Substitutions in a nanobody directed at transcription elongation factor GreAB

The starting design was a 112-residue nanobody modelled against GreAB from a Syntrophomonadaceae bacterium, which it gripped through its CDR1 and CDR3 loops. All structures and binding effects here are computational predictions, not laboratory measurements.

Target sequence: MGKTKLSFPVLEKLQTHLACIEEEKCQLMDRIFPHISQERADFENELENYVDQLSRFIKSAKKSETQVDSVPFVVIGSEVTVLDLKRKKPLTFKLVGPCDDSKSGCISCMSPVGRSLVLRKVDEAVSVEVPAGLFQYRVQAINM

Starting nanobody, numbered sequentially: EVQLVESGGGLVQAGGSLRLSCVASGIYFSYFGMAWYRQPPGNERDWVATIMGTSISYADSVKGRFTVSRDNAKNTLYLQMNSLEPEDTATYYCWDEEWLIWGQGTLVTVSS

Modelled complex:
């Protein structure tokens, strides 16, 4: 599979995003999980995996002079369109970090739905199991 | 953890009005999409209304009579119910599309 081509604005946005995560990591962990716990350790591992995968993607991407505004997987800060497989209806939202301002139409990356979608690719389906039942979504589009 | 608590249910005569509230609390709560469902006695939960971003939709049986709104500063979803009919009798539940959780419900009884 060839390298993904990204426009300069998208590449710069991803690099800035990665830098912000690295800089804020410790403060974020302490705010969300102020005490040592399994939940804190699990979140730290997920965040490290996300940073690692995003960093490798950025390093492997080719700069493109044409406008390419999509990325191959869901990143925090992207606009995502999914198909709710139970309702058979599309949903579009912005995936936001845990400390971002809450706005109408945003989903937290810490929520069951948001967390399930991080790093997923177009056409990938996810299953979310919560006490209320099993819910399924398929990624249709990802925009930066 | 995110929690939903409904209130405002009660006994009301047909033709009357009632406003339900659903207060959401928790870390990282955002108001992506929320809905009202109702469960008539001995029946399954039925969809009533959904607010998703700026888009609001209603079940045909309640259009023109019920209005959904929300106050993000108070983390509260509202259901204004007007022109109530006995068939609106049900336990009303708040649902969060992002966190996939139900509230505990509030009972509405409409007498003729």
């Amino acid at each position: 599979m060839g390298k993904t081509k990204l426009s300069f604005p998208v590449l710069e946005k991803l690099q800035t995003h990665l830098a912000c995560i690295e800089e804020e990591k410790c403060q974020l962990m302490d705010r969300i999980f102020p005490h040592i716990s399994q939940e804190r350790a699990d979140f730290e591992n997920e965040l490290e995996n996300y940073v690692d995968q995003l960093s490798r993607f950025i390093k492997s991407a080719k700069k493109s002079e044409t406008q390419v505004d999509s990325v191959p997987f869901v990143v925090i800060g992207s606009e995502v369109t999914v198909l709710d497989l139970k309702r058979k209806k599309p949903l579009t939202f912005k995936l936001v970090g845990p400390c971002d301002d809450s706005k109408s139409g945003c989903i937290s990356c810490m929520s069951p739905v948001g967390r399930s979608l991080v790093l997923r690719k177009v056409d990938e389906a996810v299953s979310v199991e919560v006490p209320a039942g099993l819910f399924q979504y398929r990624v249709q589009a990802i925009n930066m | 953890e995110v929690q939903l608590v409904e209130s405002g249910g009660g006994l009301v005569q047909a033709g009357g009005s009632l406003r339900l509230s659903c207060v959401a609390s928790g870390i990282y709560f955002s108001y992506f999409g929320m809905a009202w469902y109702r469960q008539p006695p001995g029946n399954e939960r039925d969809w009533v209304a959904t607010i998703m971003g700026t888009s609001i939709s209603y079940a045909d049986s309640v259009k023109g009579r019920f209005t959904v709104s929300r106050d993000n500063a108070k983390n509260t979803l509202y259901l204004q119910m007007n022109s109530l009919e006995p068939e609106d009798t049900a336990t009303y539940y708040c649902w969060d599309e992002e966190w996939l959780i139900w509230g505990q419900g509030t009972l509405v009884t409409v007498s003729s």

In CDR1, Tyr28 lay against target Ile32 and Met110, Ser30 hydrogen-bonded to the target's Cys106 backbone, and Phe32 covered target Phe93 and Gly105 through Ile107. In CDR3, Trp95, Trp99 and Leu100 met largely nonpolar surface, Glu97 formed a salt bridge with target Arg87, and Glu98 hydrogen-bonded to the target's Ser108 backbone. Each candidate was compared with the parent sequence, the best design up to that point.

The first candidate changed tyrosine 28 and tyrosine 31 to phenylalanine, which our calculations indicated favored complex formation. Phe28 kept target Ile32 and Met110 as neighbors, while Phe31 still only grazed target Ser104 and Gly105. Losing a hydroxyl may suit the greasy patch around position 28, but the unchanged contacts left the gain unexplained. This became the parent sequence.

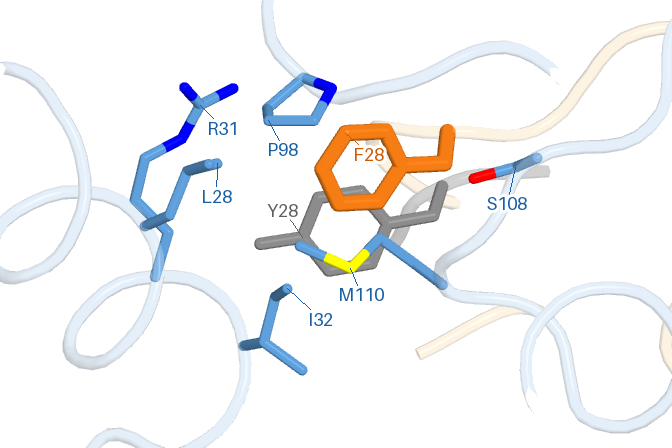
Tyrosine 28 to phenylalanine near target Ile32 and Met110, with the old side chain gray, the new one orange and target residues blue. Dashes in these pictures mark polar contacts in a single prediction; the text counts only contacts that most of the models share.

Computed for phenylalanine 28 to tyrosine, glutamate 98 to asparagine and leucine 100 to tyrosine: much weaker binding. No reliable pose emerged. Leu100 had nestled among target Val113, Val128, Val130 and Phe135, where tyrosine may be too bulky.

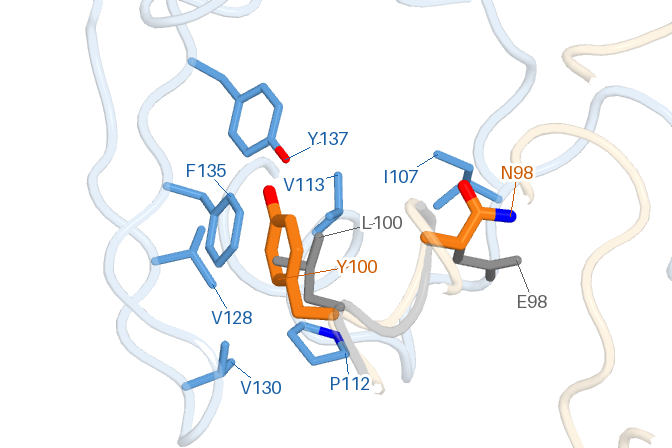
Leucine 100 to tyrosine and glutamate 98 to asparagine, overlaid on the parent's pose near target Ile107, Val113 and Phe135.

With tryptophan 95 to serine and glutamate 97 to tryptophan, the binder appeared to bind far less tightly in the model. Its placement was uncertain. The pair removed both the ring resting on target Ala132 and Phe135 and the charge pairing with target Arg87; either loss could have mattered.

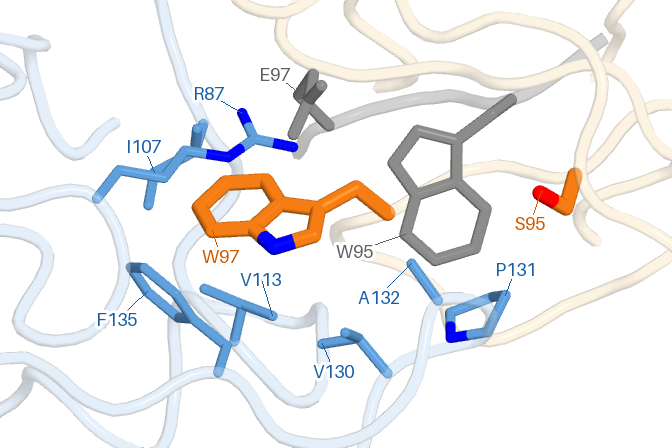
Glutamate 97 to tryptophan and tryptophan 95 to serine near target Arg87, Ala132 and Phe135.

The candidate carrying phenylalanine 28 to valine, glutamate 97 to tyrosine and glutamate 98 to isoleucine showed much poorer predicted binding. It could not be positioned with confidence. Tyrosine offers no charge to target Arg87, and an isoleucine side chain cannot hydrogen-bond to target Ser108.

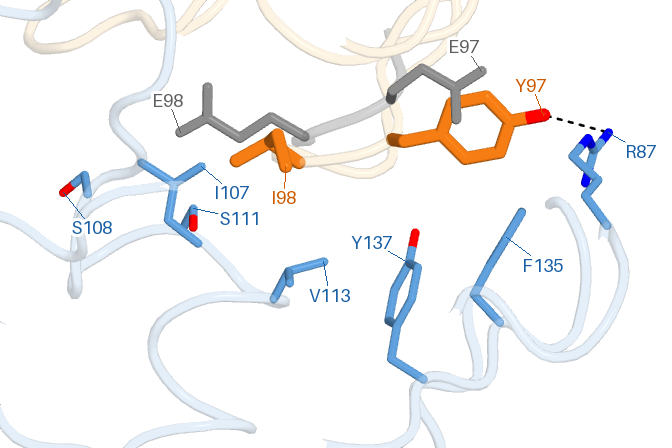
Glutamate 98 to isoleucine and glutamate 97 to tyrosine near target Arg87, Ile107 and Ser108.

Phenylalanine 28 to isoleucine, phenylalanine 31 to leucine and leucine 100 to arginine were predicted to make the binder far less potent. The pose was unresolved. Burying arginine's charge among the target's valines would plausibly be costly, although CDR1 also lost aromatic rings.

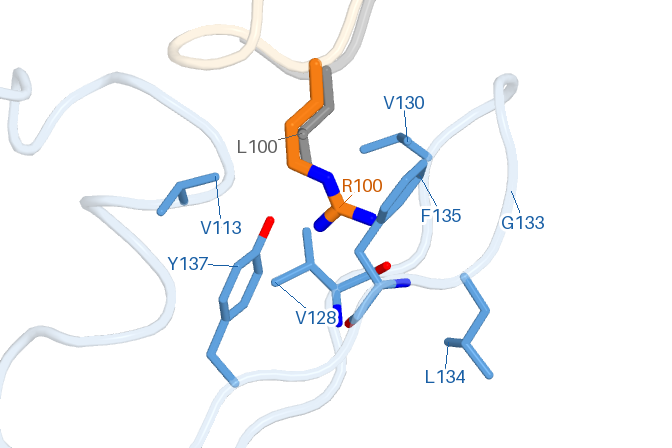
Leucine 100 to arginine, overlaid on the parent's pose near target Val113, Val128 and Val130.

The next candidate was built with serine 30 to asparagine, threonine 54 to serine and glutamate 97 to aspartate, and was computed to be the stronger binder. In the parent, Ser30 had only brushed the target. Asn30 hydrogen-bonded to target Ser102 and the Lys103 backbone and rested against Cys106, as suits an amide beside a polar loop. Asp97 preserved the salt bridge to target Arg87, and Ser54 in CDR2 made no lasting contact. Asn30 offered a plausible explanation, but was not tested alone. All three substitutions entered the parent sequence.

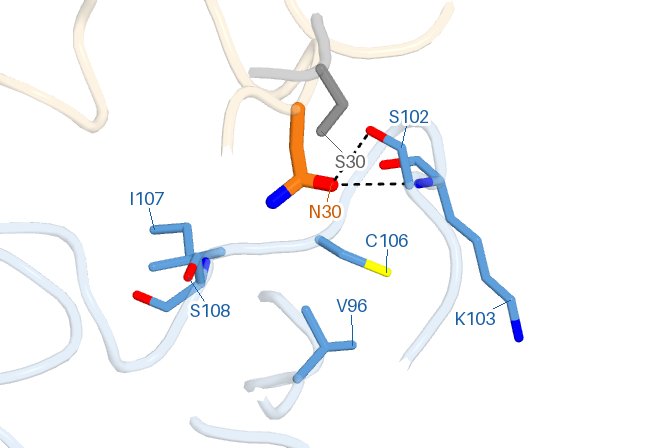
Serine 30 to asparagine near target Ser102, Lys103 and Cys106.

Our calculations indicated that phenylalanine 31 to serine with glutamate 98 to leucine strongly disfavored complex formation. Position 31 lost the backbone hydrogen bond it made to target Gly105 in the parent. Leu98 gave up target Ser108 and Ser111 while gaining Phe93 and Val113, the latter with a backbone hydrogen bond. Binder Phe32 also reached target Thr92. The new contacts apparently did not repay the losses.

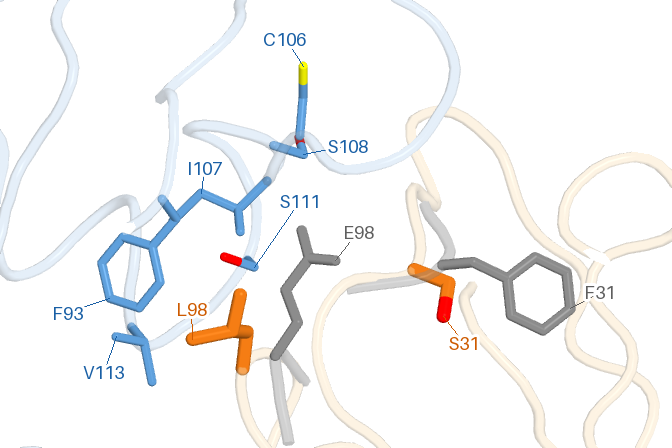
Glutamate 98 to leucine and phenylalanine 31 to serine near target Phe93, Cys106, Ser108 and Val113.

Isoleucine 27 to glutamate with tryptophan 99 to asparagine gave much weaker computed binding. No dependable pose was found. Ile27 had scarcely met target Arg31, whereas Trp99 had lain across target Met110, Ser111 and Pro112, making loss of that broad ring the likelier cause.

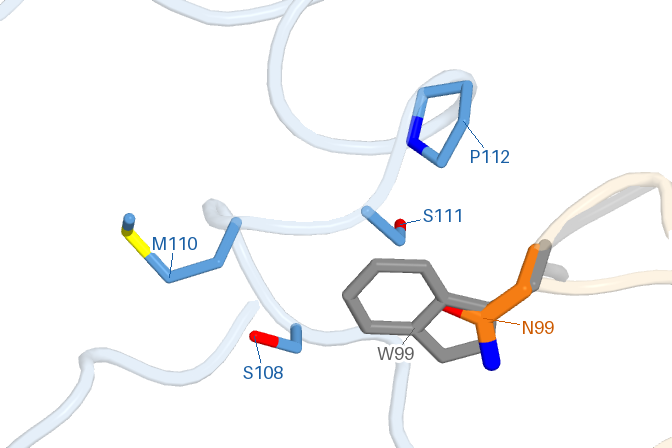
Tryptophan 99 to asparagine, overlaid on the parent's pose near target Met110, Ser111 and Pro112.

With asparagine 30 to tryptophan and leucine 100 to isoleucine, the modelled binder appeared to hold the target far less tightly. Its position was unsettled. Tryptophan may crowd the target loop around Ser102, and isoleucine's different branching may fit the target's valines poorly.

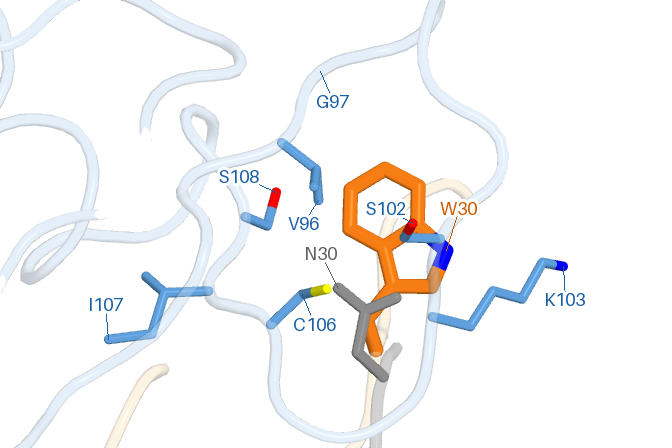
Asparagine 30 to tryptophan near target Ser102, Lys103 and Cys106.

The candidate combining phenylalanine 28 to valine and glutamate 98 to glycine showed far poorer predicted binding. Phe28 had spanned target Ile32, Pro98 and Met110; the shorter valine missed Ile32. Gly98 formed a backbone hydrogen bond with target Val113 but surrendered Ile107, Ser108 and Ser111, suggesting that both smaller residues left useful surface uncovered.

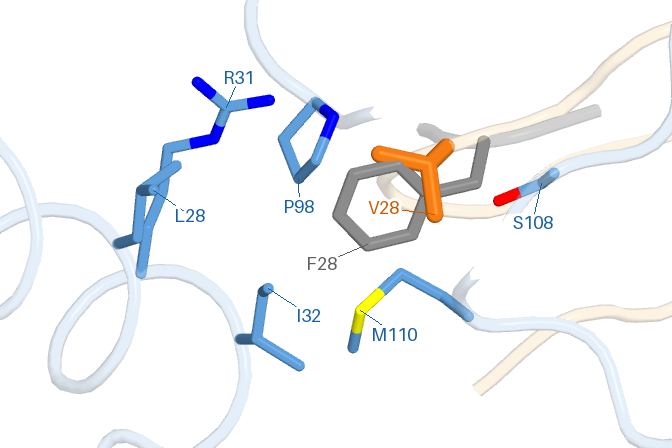
Phenylalanine 28 to valine near target Ile32, Pro98 and Met110.

Glutamate 98 to valine, tryptophan 99 to serine and leucine 100 to phenylalanine were expected to leave the binder much less potent. The model gave no trustworthy placement. These substitutions changed a hydrogen-bonding group, a broad ring and an aliphatic side chain together, so their effects could not be separated.

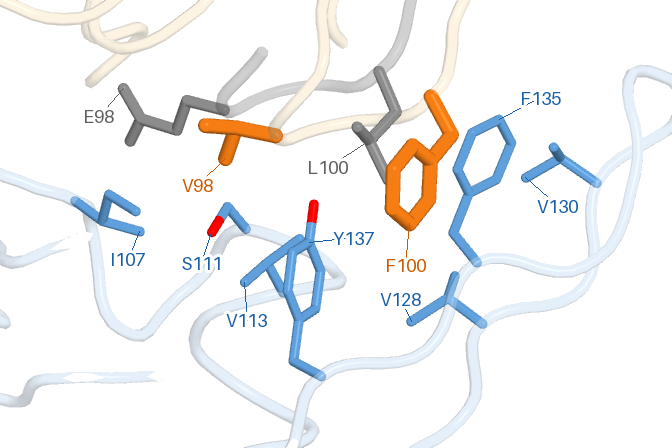
Leucine 100 to phenylalanine and glutamate 98 to valine near target Ile107, Val113 and Phe135.

Built with isoleucine 27 to valine and asparagine 30 to valine, the following candidate was the weaker binder by prediction. Position 27 still just skimmed target Arg31. Val30 leaned on target Lys103 but lost asparagine's hydrogen bonds and its contact with Cys106, and binder Phe28 slipped off target Pro98. This supported a polar role for position 30.

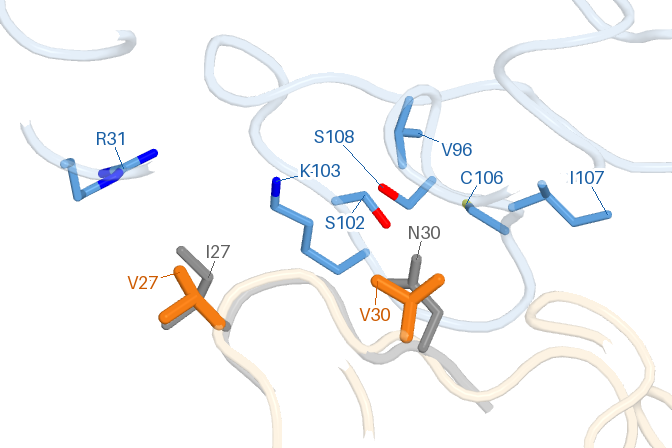
Asparagine 30 to valine and isoleucine 27 to valine near target Arg31, Ser102 and Lys103.

Our calculations indicated that asparagine 30 to isoleucine, phenylalanine 31 to tyrosine and leucine 100 to tyrosine greatly disfavored complex formation. The pose was doubtful. Tyr31 had been accommodated in the starting design, so suspicion fell more on the lost amide and the enlarged side chain at 100.

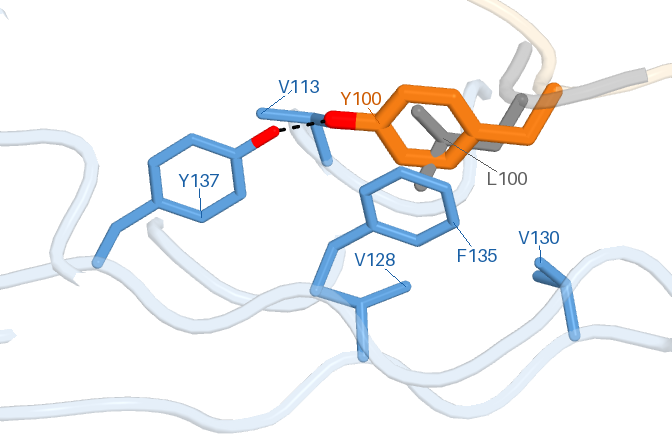
Leucine 100 to tyrosine near target Val113, Val128, Val130 and Phe135.

Computed for phenylalanine 28 to tyrosine, phenylalanine 32 to asparagine and leucine 100 to glutamate: far weaker binding. No convincing complex resulted. Each substitution added polarity facing nonpolar surface, which for Phe32 had included target Phe93 and Ile107.

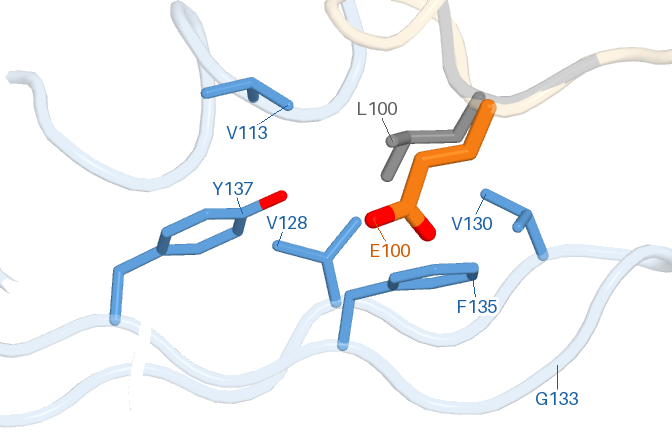
Leucine 100 to glutamate, overlaid on the parent's pose near target Val113, Val128 and Phe135.

With phenylalanine 31 to tryptophan, glycine 53 to alanine and tryptophan 99 to serine, the binder was predicted to bind much less tightly. Its orientation remained unclear. Serine could hardly cover target Met110 through Pro112 as tryptophan had, and added bulk near target Ser104 and Gly105 may also have interfered.

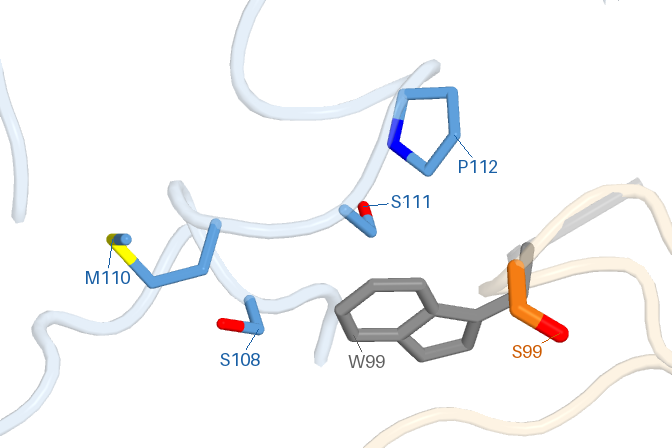
Tryptophan 99 to serine, overlaid on the parent's pose near target Met110, Ser111 and Pro112.

The best design overall carried Phe28, Asn30, Phe31, Ser54 and Asp97. Its predicted binding was far better than that of the start, with moderate confidence in the interface.

Final sequence: EVQLVESGGGLVQAGGSLRLSCVASGIFFNFFGMAWYRQPPGNERDWVATIMGSSISYADSVKGRFTVSRDNAKNTLYLQMNSLEPEDTATYYCWDDEWLIWGQGTLVTVSS

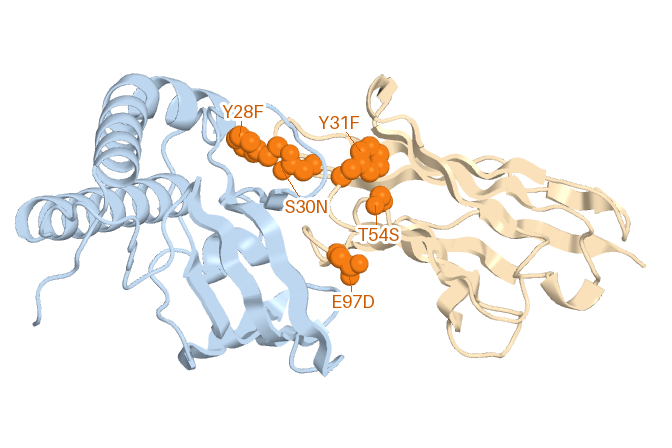
The final complex, with the target pale blue, the binder pale orange and side chains differing from the start as orange spheres.

Because substitutions always came in groups, individual preferences remain inferences. In CDR1, the predictions favor phenylalanine at 28 against target Ile32, Pro98 and Met110, asparagine at 30 for hydrogen bonding to the target's Ser102 loop, phenylalanine at 31 with its backbone bonded to target Gly105, and a ring at 32 against target Phe93 and Ile107. In CDR3, they favor tryptophan at 95 and 99 over the target's Phe135 and Pro112 patches, an acid at 97 for target Arg87, glutamate at 98 for the target's Ser108 backbone, and leucine at 100 among the target's valines. They disfavor shrinking the aromatic side chains, making positions 30 or 98 hydrophobic, removing the charge at 97, and introducing charge, rings or even different branching at 100.